# A helical minibinder against a sigma-70 region 2 domain protein

A phenylalanine, set on a helix among lysine and arginine neighbours, marks the binding site on the target, an RNA polymerase sigma-70 region 2 domain-containing protein from Telmatocola sphagniphila. All structures here are computed, and every statement about binding rests on a prediction for the interface, not on a measurement.

Target sequence: MLIPMTVPVSIPVLSLEARQQAFVTILPLLETKARFALRDLASPHDREDAVAEVVALAWEHFRQSRPLPASRFIQQIPLFIATVRQRLSSCPV

Starting binder, 94 residues: SEIEQELDEIFDDVVEAVMEYREAKAAGESTAAARKKLRSLNKRLSKLIKRARADYEAAKAAGGKVSAAEVQRKKQVLNEAQHLQRLLQRHYLQ

This is the structural model for those sequences.
């Protein structure tokens, strides 16, 4: 009986400099999408804080030596936004 | 709305094409495929902006039949699409 083995290599390891450059390249797009998605927040201060939190979550992925492929990363952006919304709605009980 | 859904799709495709461009450039490979995608997305975005503007103007012309909040939402969608196109043209089409 043969057990199939696959070598799981999807993305090469990137230097920190390359990861920083990749993030900087998409940062204006990410901020624009986040700001638009969070346009319903009444306080401009809260909205800018929320956008900064989305950016921080996205940067966590780009810091990894093997970040997600583009198609997988795009799927994470709505999850980052949802996470930040949940944090904002989790007021003290 | 169909316009908001298409804007989200164009946005995601722009991010993907920009990342593809960066990866090819860092690898010393041709960026022609990524640039072609970006030009195609720019054309698609131009068509969407025309639709979004028409949608906003119709809502404005409807008077009280369309709420002020909905008119403002349509204006925000138009402004967002225009902002994305300016980013695309200024920073990603060379």
């Amino acid at each position: 009986m043969l057990i199939p083995m696959t070598v799981p290599v999807s993305i090469p390891v990137l230097s920190l400099e390359a990861r920083q450059q990749a993030f900087v390249t998409i940062l204006p797009l990410l901020e624009t999408k986040a700001r638009f998605a969070l346009r319903d927040l009444a306080s401009p201060h809260d909205r800018e804080d929320a956008v900064a939190e989305v950016v921080a979550l996205a940067w966590e992925h780009f810091r990894q030596s093997r970040p997600l492929p583009a198609s997988r990363f795009i799927q994470q952006i709505p999850l980052f936004i949802a996470t930040v919304r949940q944090r904002l709605s989790s007021c003290p009980v | 709305s169909e316009i908001e859904q298409e804007l989200d799709e164009i946005f995601d495709d722009v991010v993907e094409a920009v990342m593809e461009y960066r990866e090819a450039k860092a690898a010393g490979e041709s960026t022609a495929a990524a640039r072609k995608k970006l030009r195609s997305l720019n054309k698609r975005l131009s068509k969407l902006i025309k639709r979004a503007r028409a949608d906003y103007e119709a809502a404005k012309a409807a008077g009280g039949k369309v709420s002020a909040a909905e008119v403002q939402r349509k204006k925000q969608v138009l402004n967002e699409a225009q902002h994305l196109q300016r980013l695309l043209q200024r920073h990603y089409l060379q």

The binder approaches with helices 1 and 3. Helix 1 packs on target L29, K33 and a patch around A70, while helix 3 meets target P28, T32 and the phenylalanine, F36. Each trial mutates the template, meaning the best design so far.

## Helix 1 and the arginine edge

Trial 1 combines M19E in helix 1 with Q76R and E80D in helix 3, and is predicted to perform on par with the template, which is retained. Binder M19 packs on target F62, A70 and F73, whereas E19 keeps only A70. R76 lies near the like charge of target R47, and D80 preserves packing on target F36. Gains and losses may cancel, but they cannot be separated.

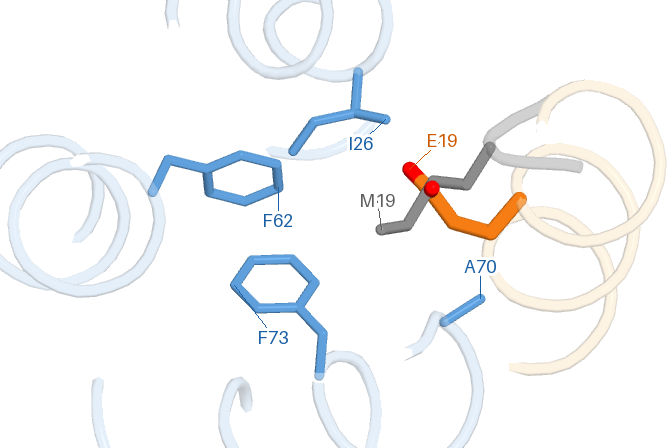
M19E beside target I26, F62, A70 and F73, with the old side chain gray, the new one orange and target residues blue. Only one of the repeated predictions is pictured each time, with dashes for its possible hydrogen bonds; the description keeps to bonds found in a majority of the models.

According to the structural model, L7F in trial 2 decreases binding. Binder L7, in helix 1, has no steady target contact, and the variant cannot be placed reliably, so contacts do not explain the loss.

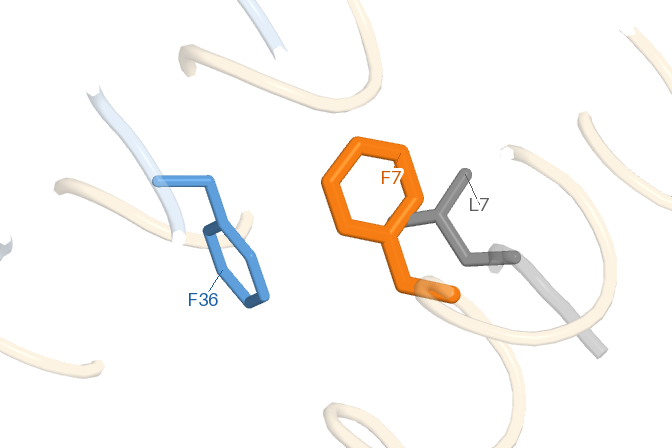
L7F with target F36.

In trial 3, predicted binding under F11L, D12P and M19N is severely impaired, and no dependable complex emerges. In the template, binder F11 packs on target K33, D12 forms a salt bridge with that lysine, and M19 covers the hydrophobic patch. Proline may also disrupt helix 1, though no mutation is tested separately.

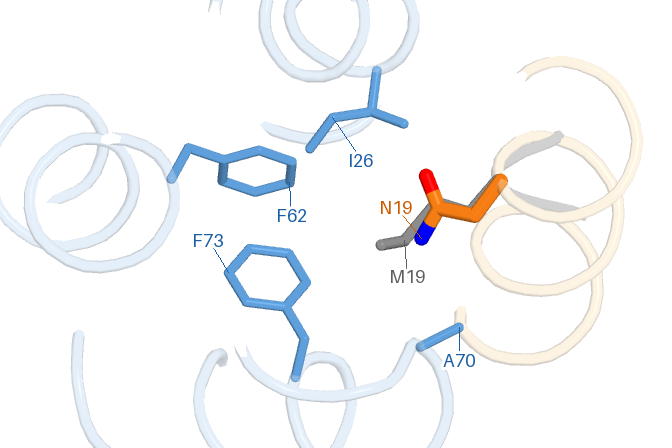
M19N laid onto the template's pose, with target I26, F62, A70 and F73.

Q76R, alone in trial 4, is expected to weaken binding. A neutral glutamine that grazes target R39 becomes a positive side chain near target R47. Uncompensated repulsion is a plausible cause.

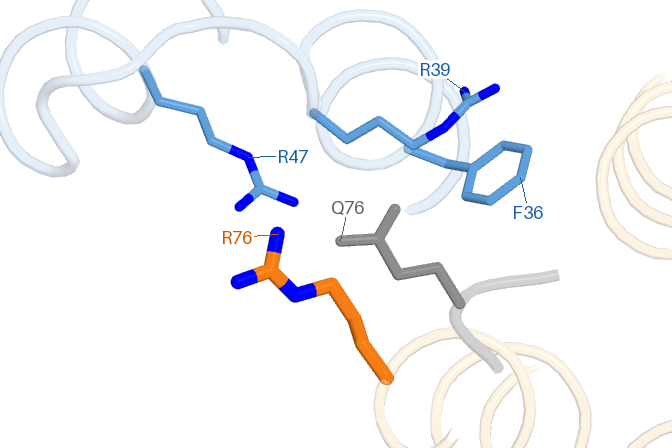
Q76R with target F36, R39 and R47.

## The A70 patch and the F36 face

Applied together in trial 5, E16D, M19E and E80H are predicted to be beneficial, and the variant becomes the template. Binder D16 trades packing on target A70 and I74 for a hydrogen bond to S71, and E19 again touches only target A70. Binder H80 adds target T32 to its contact with F36, which suits a ring able to lie against both polar and aromatic neighbours. The gain comes despite lost salt bridges from binder D8 and D12 to target K33, and belongs to the set as a whole.

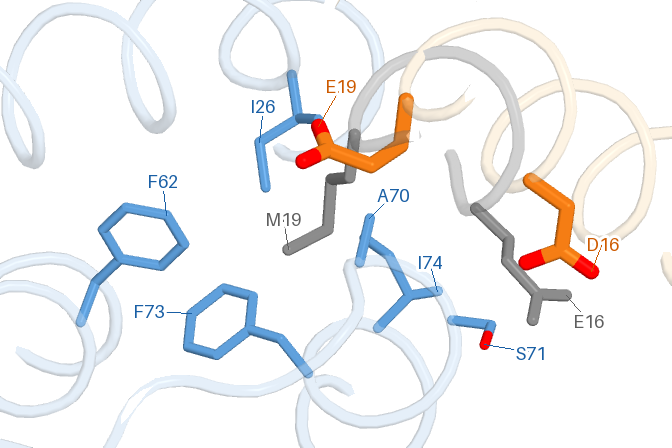
M19E and E16D with target I26, F62, A70, S71, F73 and I74.

In trial 6, the H80D variant performs far worse than the template in the prediction. Aspartate still touches target F36 but no longer T32. The binder shifts, losing the hydrogen bond from its D16 to target S71 and the packing of its Q76 on target R39. The histidine appears to help hold this template in position.

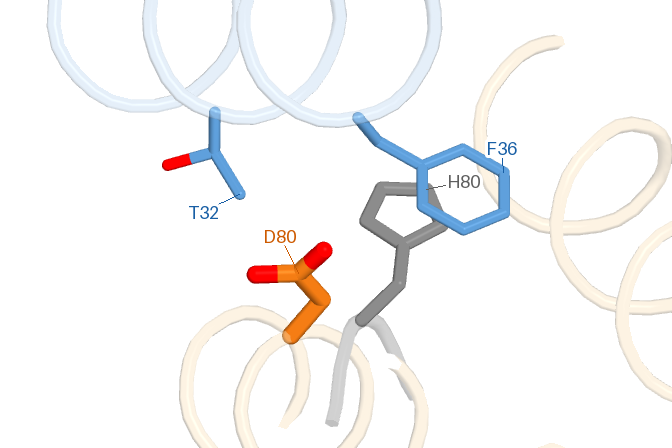
H80D with target T32 and F36.

Modelled on this template in trial 7, Q76R sharply decreases binding. Binder Q76 now packs on target R39, and arginine in its place leaves the pose uncertain. Repulsion is again a possible reason.

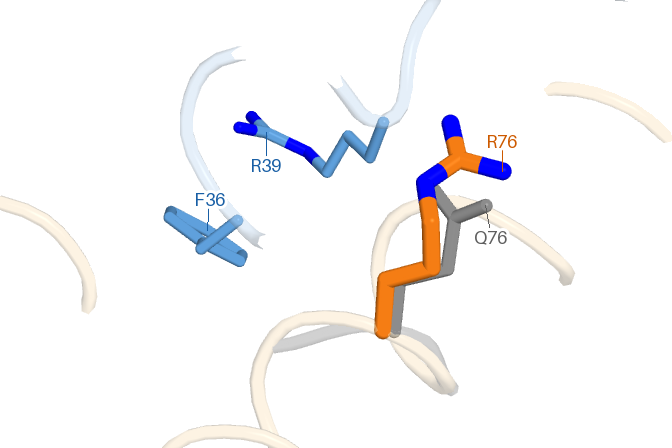
Q76R laid onto the template's pose, with target F36 and R39.

## The P28 and L29 end

Predicted binding under V77F, L87K and Y92R, all in helix 3, is severely impaired in trial 8, with no reliable pose. In the template, binder V77 brushes target F36, L87 packs on target P28 and L29, and Y92 touches target L29 while hydrogen bonding to the backbone of T25. Placing positive charges on this largely nonpolar surface probably costs packing, although the bulky F77 could also contribute.

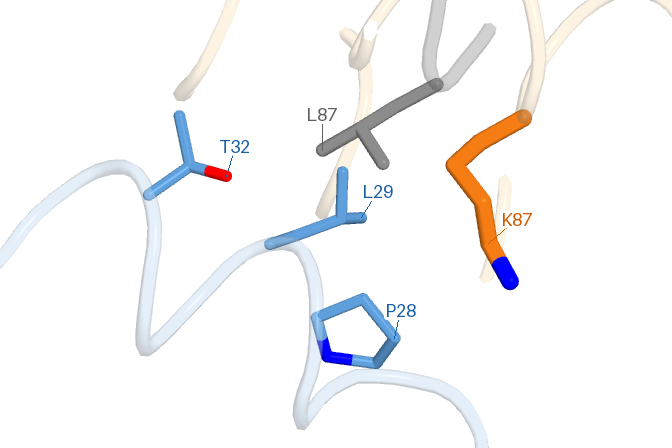
L87K with target P28, L29 and T32.

L87V in trial 9 is expected to improve binding and is carried forward. Valine keeps target P28 but gives up L29. Binder H91 now also packs on target P28, while binder H83 loses its hydrogen bond to target T32. The smaller nonpolar side chain may let the end of the helix settle against the proline.

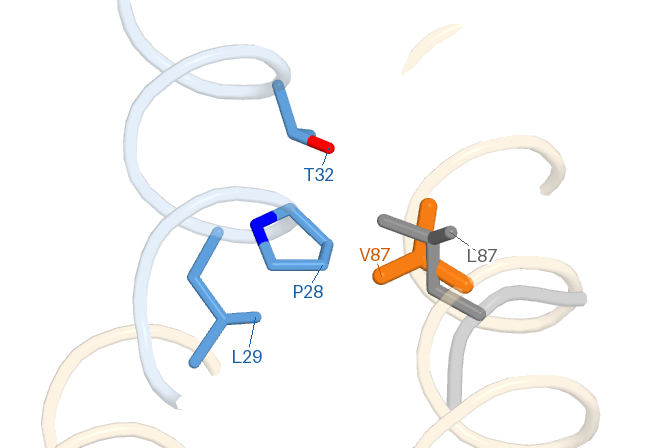
L87V with target P28, L29 and T32.

## Both helices along the central face

In trial 10, D8F is predicted to be highly detrimental. Binder D8, in helix 1, has no steady target contact in this template, and the variant has no trustworthy pose, so the cause remains unclear.

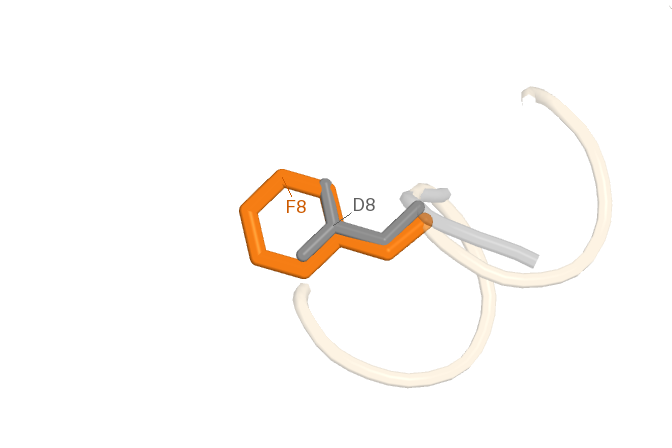
D8F laid onto the template's pose, with no target residue near enough to draw.

The Q76R variant of trial 11 is predicted to perform worse than the template. Binder Q76 here both packs on target R39 and hydrogen bonds to it, while R76 keeps only the packing. This fits the chemistry, since a glutamine side chain can accept a hydrogen bond from arginine and another arginine side chain cannot.

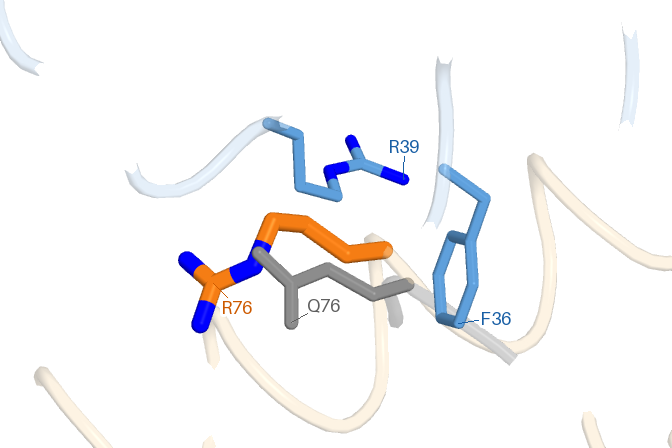
Q76R with target F36 and R39.

According to the model, D16E, V18Y, R22E and H80D in trial 12 greatly decrease binding. In helix 1, E16 has no steady contact, Y18 moves from target L29 to T25 and I26, and E22 only skims target T25, on which the arginine had packed. Binder D80 loses target T32 but forms a salt bridge with R47. That new charge pair does not rescue the set.

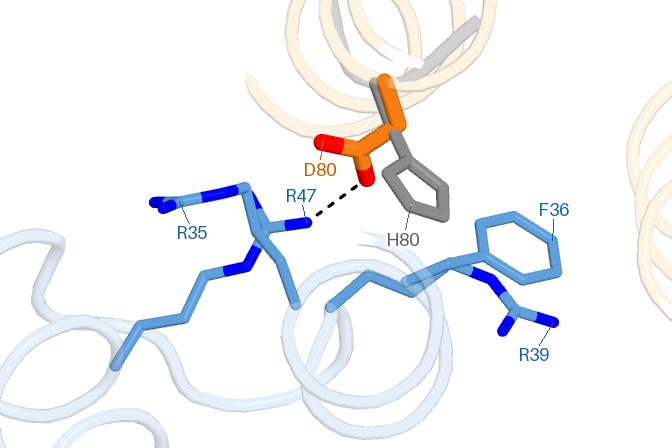
H80D with target R35, F36, R39 and R47, the template laid onto the new pose.

In trial 13, computed binding under F11M, R22Q, L84Y and H91V is severely impaired, and the binder's placement is uncertain. In the template, binder F11 packs on target L29, K33 and I74, R22 on target A22 and T25, and H91 on target P28. Binder L84 lightly touches target L29 and T32. Lost ring packing or crowding by tyrosine could each be responsible.

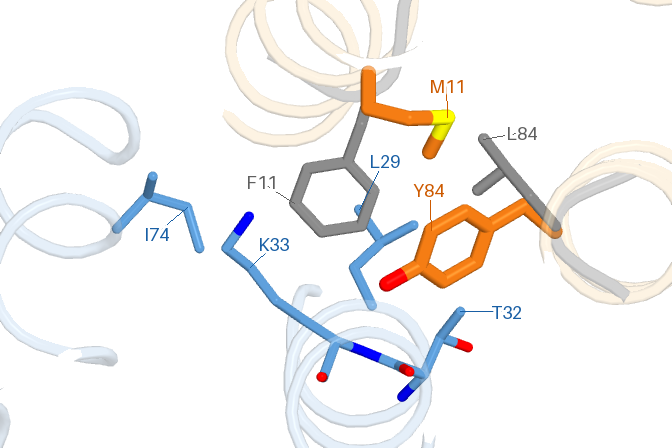
L84Y and F11M laid onto the template's pose, with target L29, T32, K33 and I74.

L7F in trial 14 is expected to weaken binding greatly. Unlike leucine, the new ring packs on target F36, but binder H80 leaves target T32 and touches R35 instead. The two binder rings may compete for room around the target's phenylalanine.

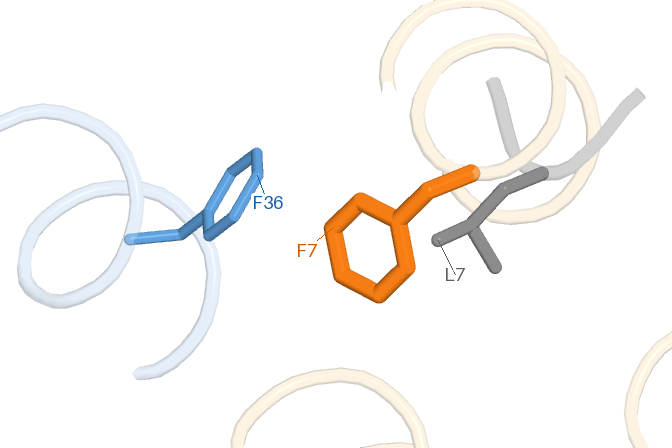
L7F with target F36.

Applied alone in trial 15, H80D is predicted to be highly detrimental. D80 again exchanges packing on target T32 for a salt bridge with R47. The pose shifts, and binder R22, Q76 and Y92 lose their packing on target T25, R39 and L29, respectively. These losses seem to outweigh the salt bridge.

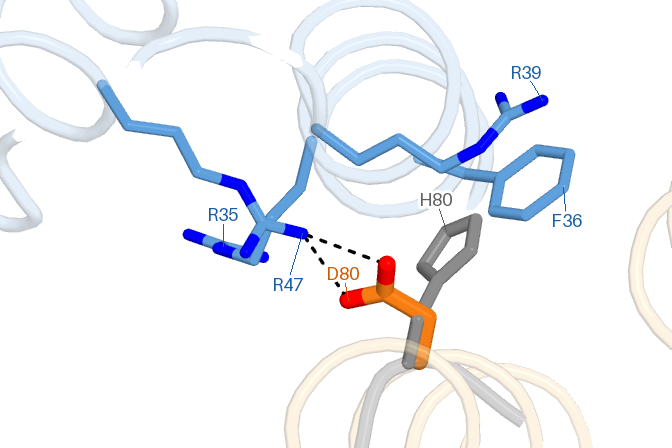
H80D with target R35, F36, R39 and R47, the template laid onto the new pose.

In trial 16, the variant carrying L7F, V14I, Q76R and H80D is predicted to perform better than the template, and replaces it. Binder F7 packs on target F36, while I14 has only slight contact with target L29, less than the valine had. Binder D80 packs on target R35 and F36 and pairs with R47. Binder R76 hydrogen bonds to the backbone of target R39, though it remains near R47, and binder E4 gains a salt bridge with target R39.

L7F, Q76R and H80D each lower predicted binding when made alone on the same template, so their effects depend on context. Plausibly, the small aspartate makes room for F7 and offsets the charge of R76. The contribution of V14I is not isolated.

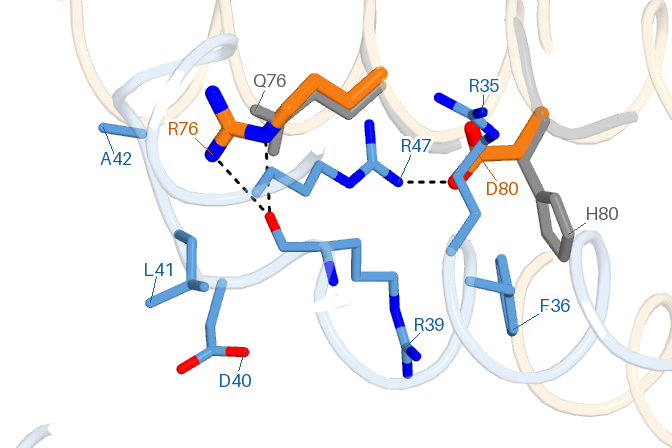
Q76R and H80D with target R35, F36, R39, D40, L41, A42 and R47, the template laid onto the new pose.

## What the target wants from a binder

The best design is that of trial 16, which has a confidently modelled interface and is predicted to bind far better than the start. It carries L7F, V14I, E16D, M19E, Q76R, E80D and L87V.

Final sequence: SEIEQEFDEIFDDIVDAVEEYREAKAAGESTAAARKKLRSLNKRLSKLIKRARADYEAAKAAGGKVSAAEVQRKKRVLNDAQHLQRVLQRHYLQ

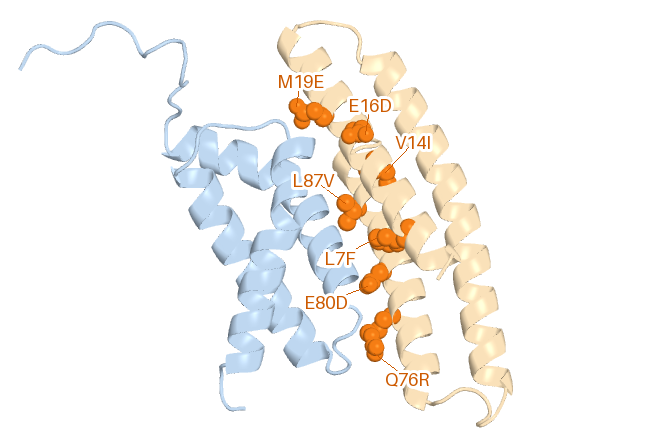
The whole final complex, with the target pale blue, the binder pale orange and side chains that differ from the start as orange spheres.

The predictions favor nonpolar cover along the target helix from P28 to F36. Binder F11 and V18 lie on target L29, H83 and L84 on target T32, and F7 and V77 on target F36. At binder position 87, valine is preferred to leucine, with H91 joining it on target P28 and Y92 bonding to the backbone of target T25. Near target A70, binder V15 supplies packing, and glutamate is tolerated at position 19, where it reaches the target backbone.

At the arginine edge, the predictions favor acidic partners: binder E4 for target R39 and, conditionally, D80 for target R47. Binder positions 7, 76 and 80 are best chosen together, either as leucine, glutamine and histidine or, better, as phenylalanine, arginine and aspartate alongside I14. The predictions argue against making any one of those swaps alone, and against phenylalanine at position 8. Less certainly, because these were tried only in combinations, they discourage proline in helix 1, replacing F11, and positive charges at positions 87 and 92.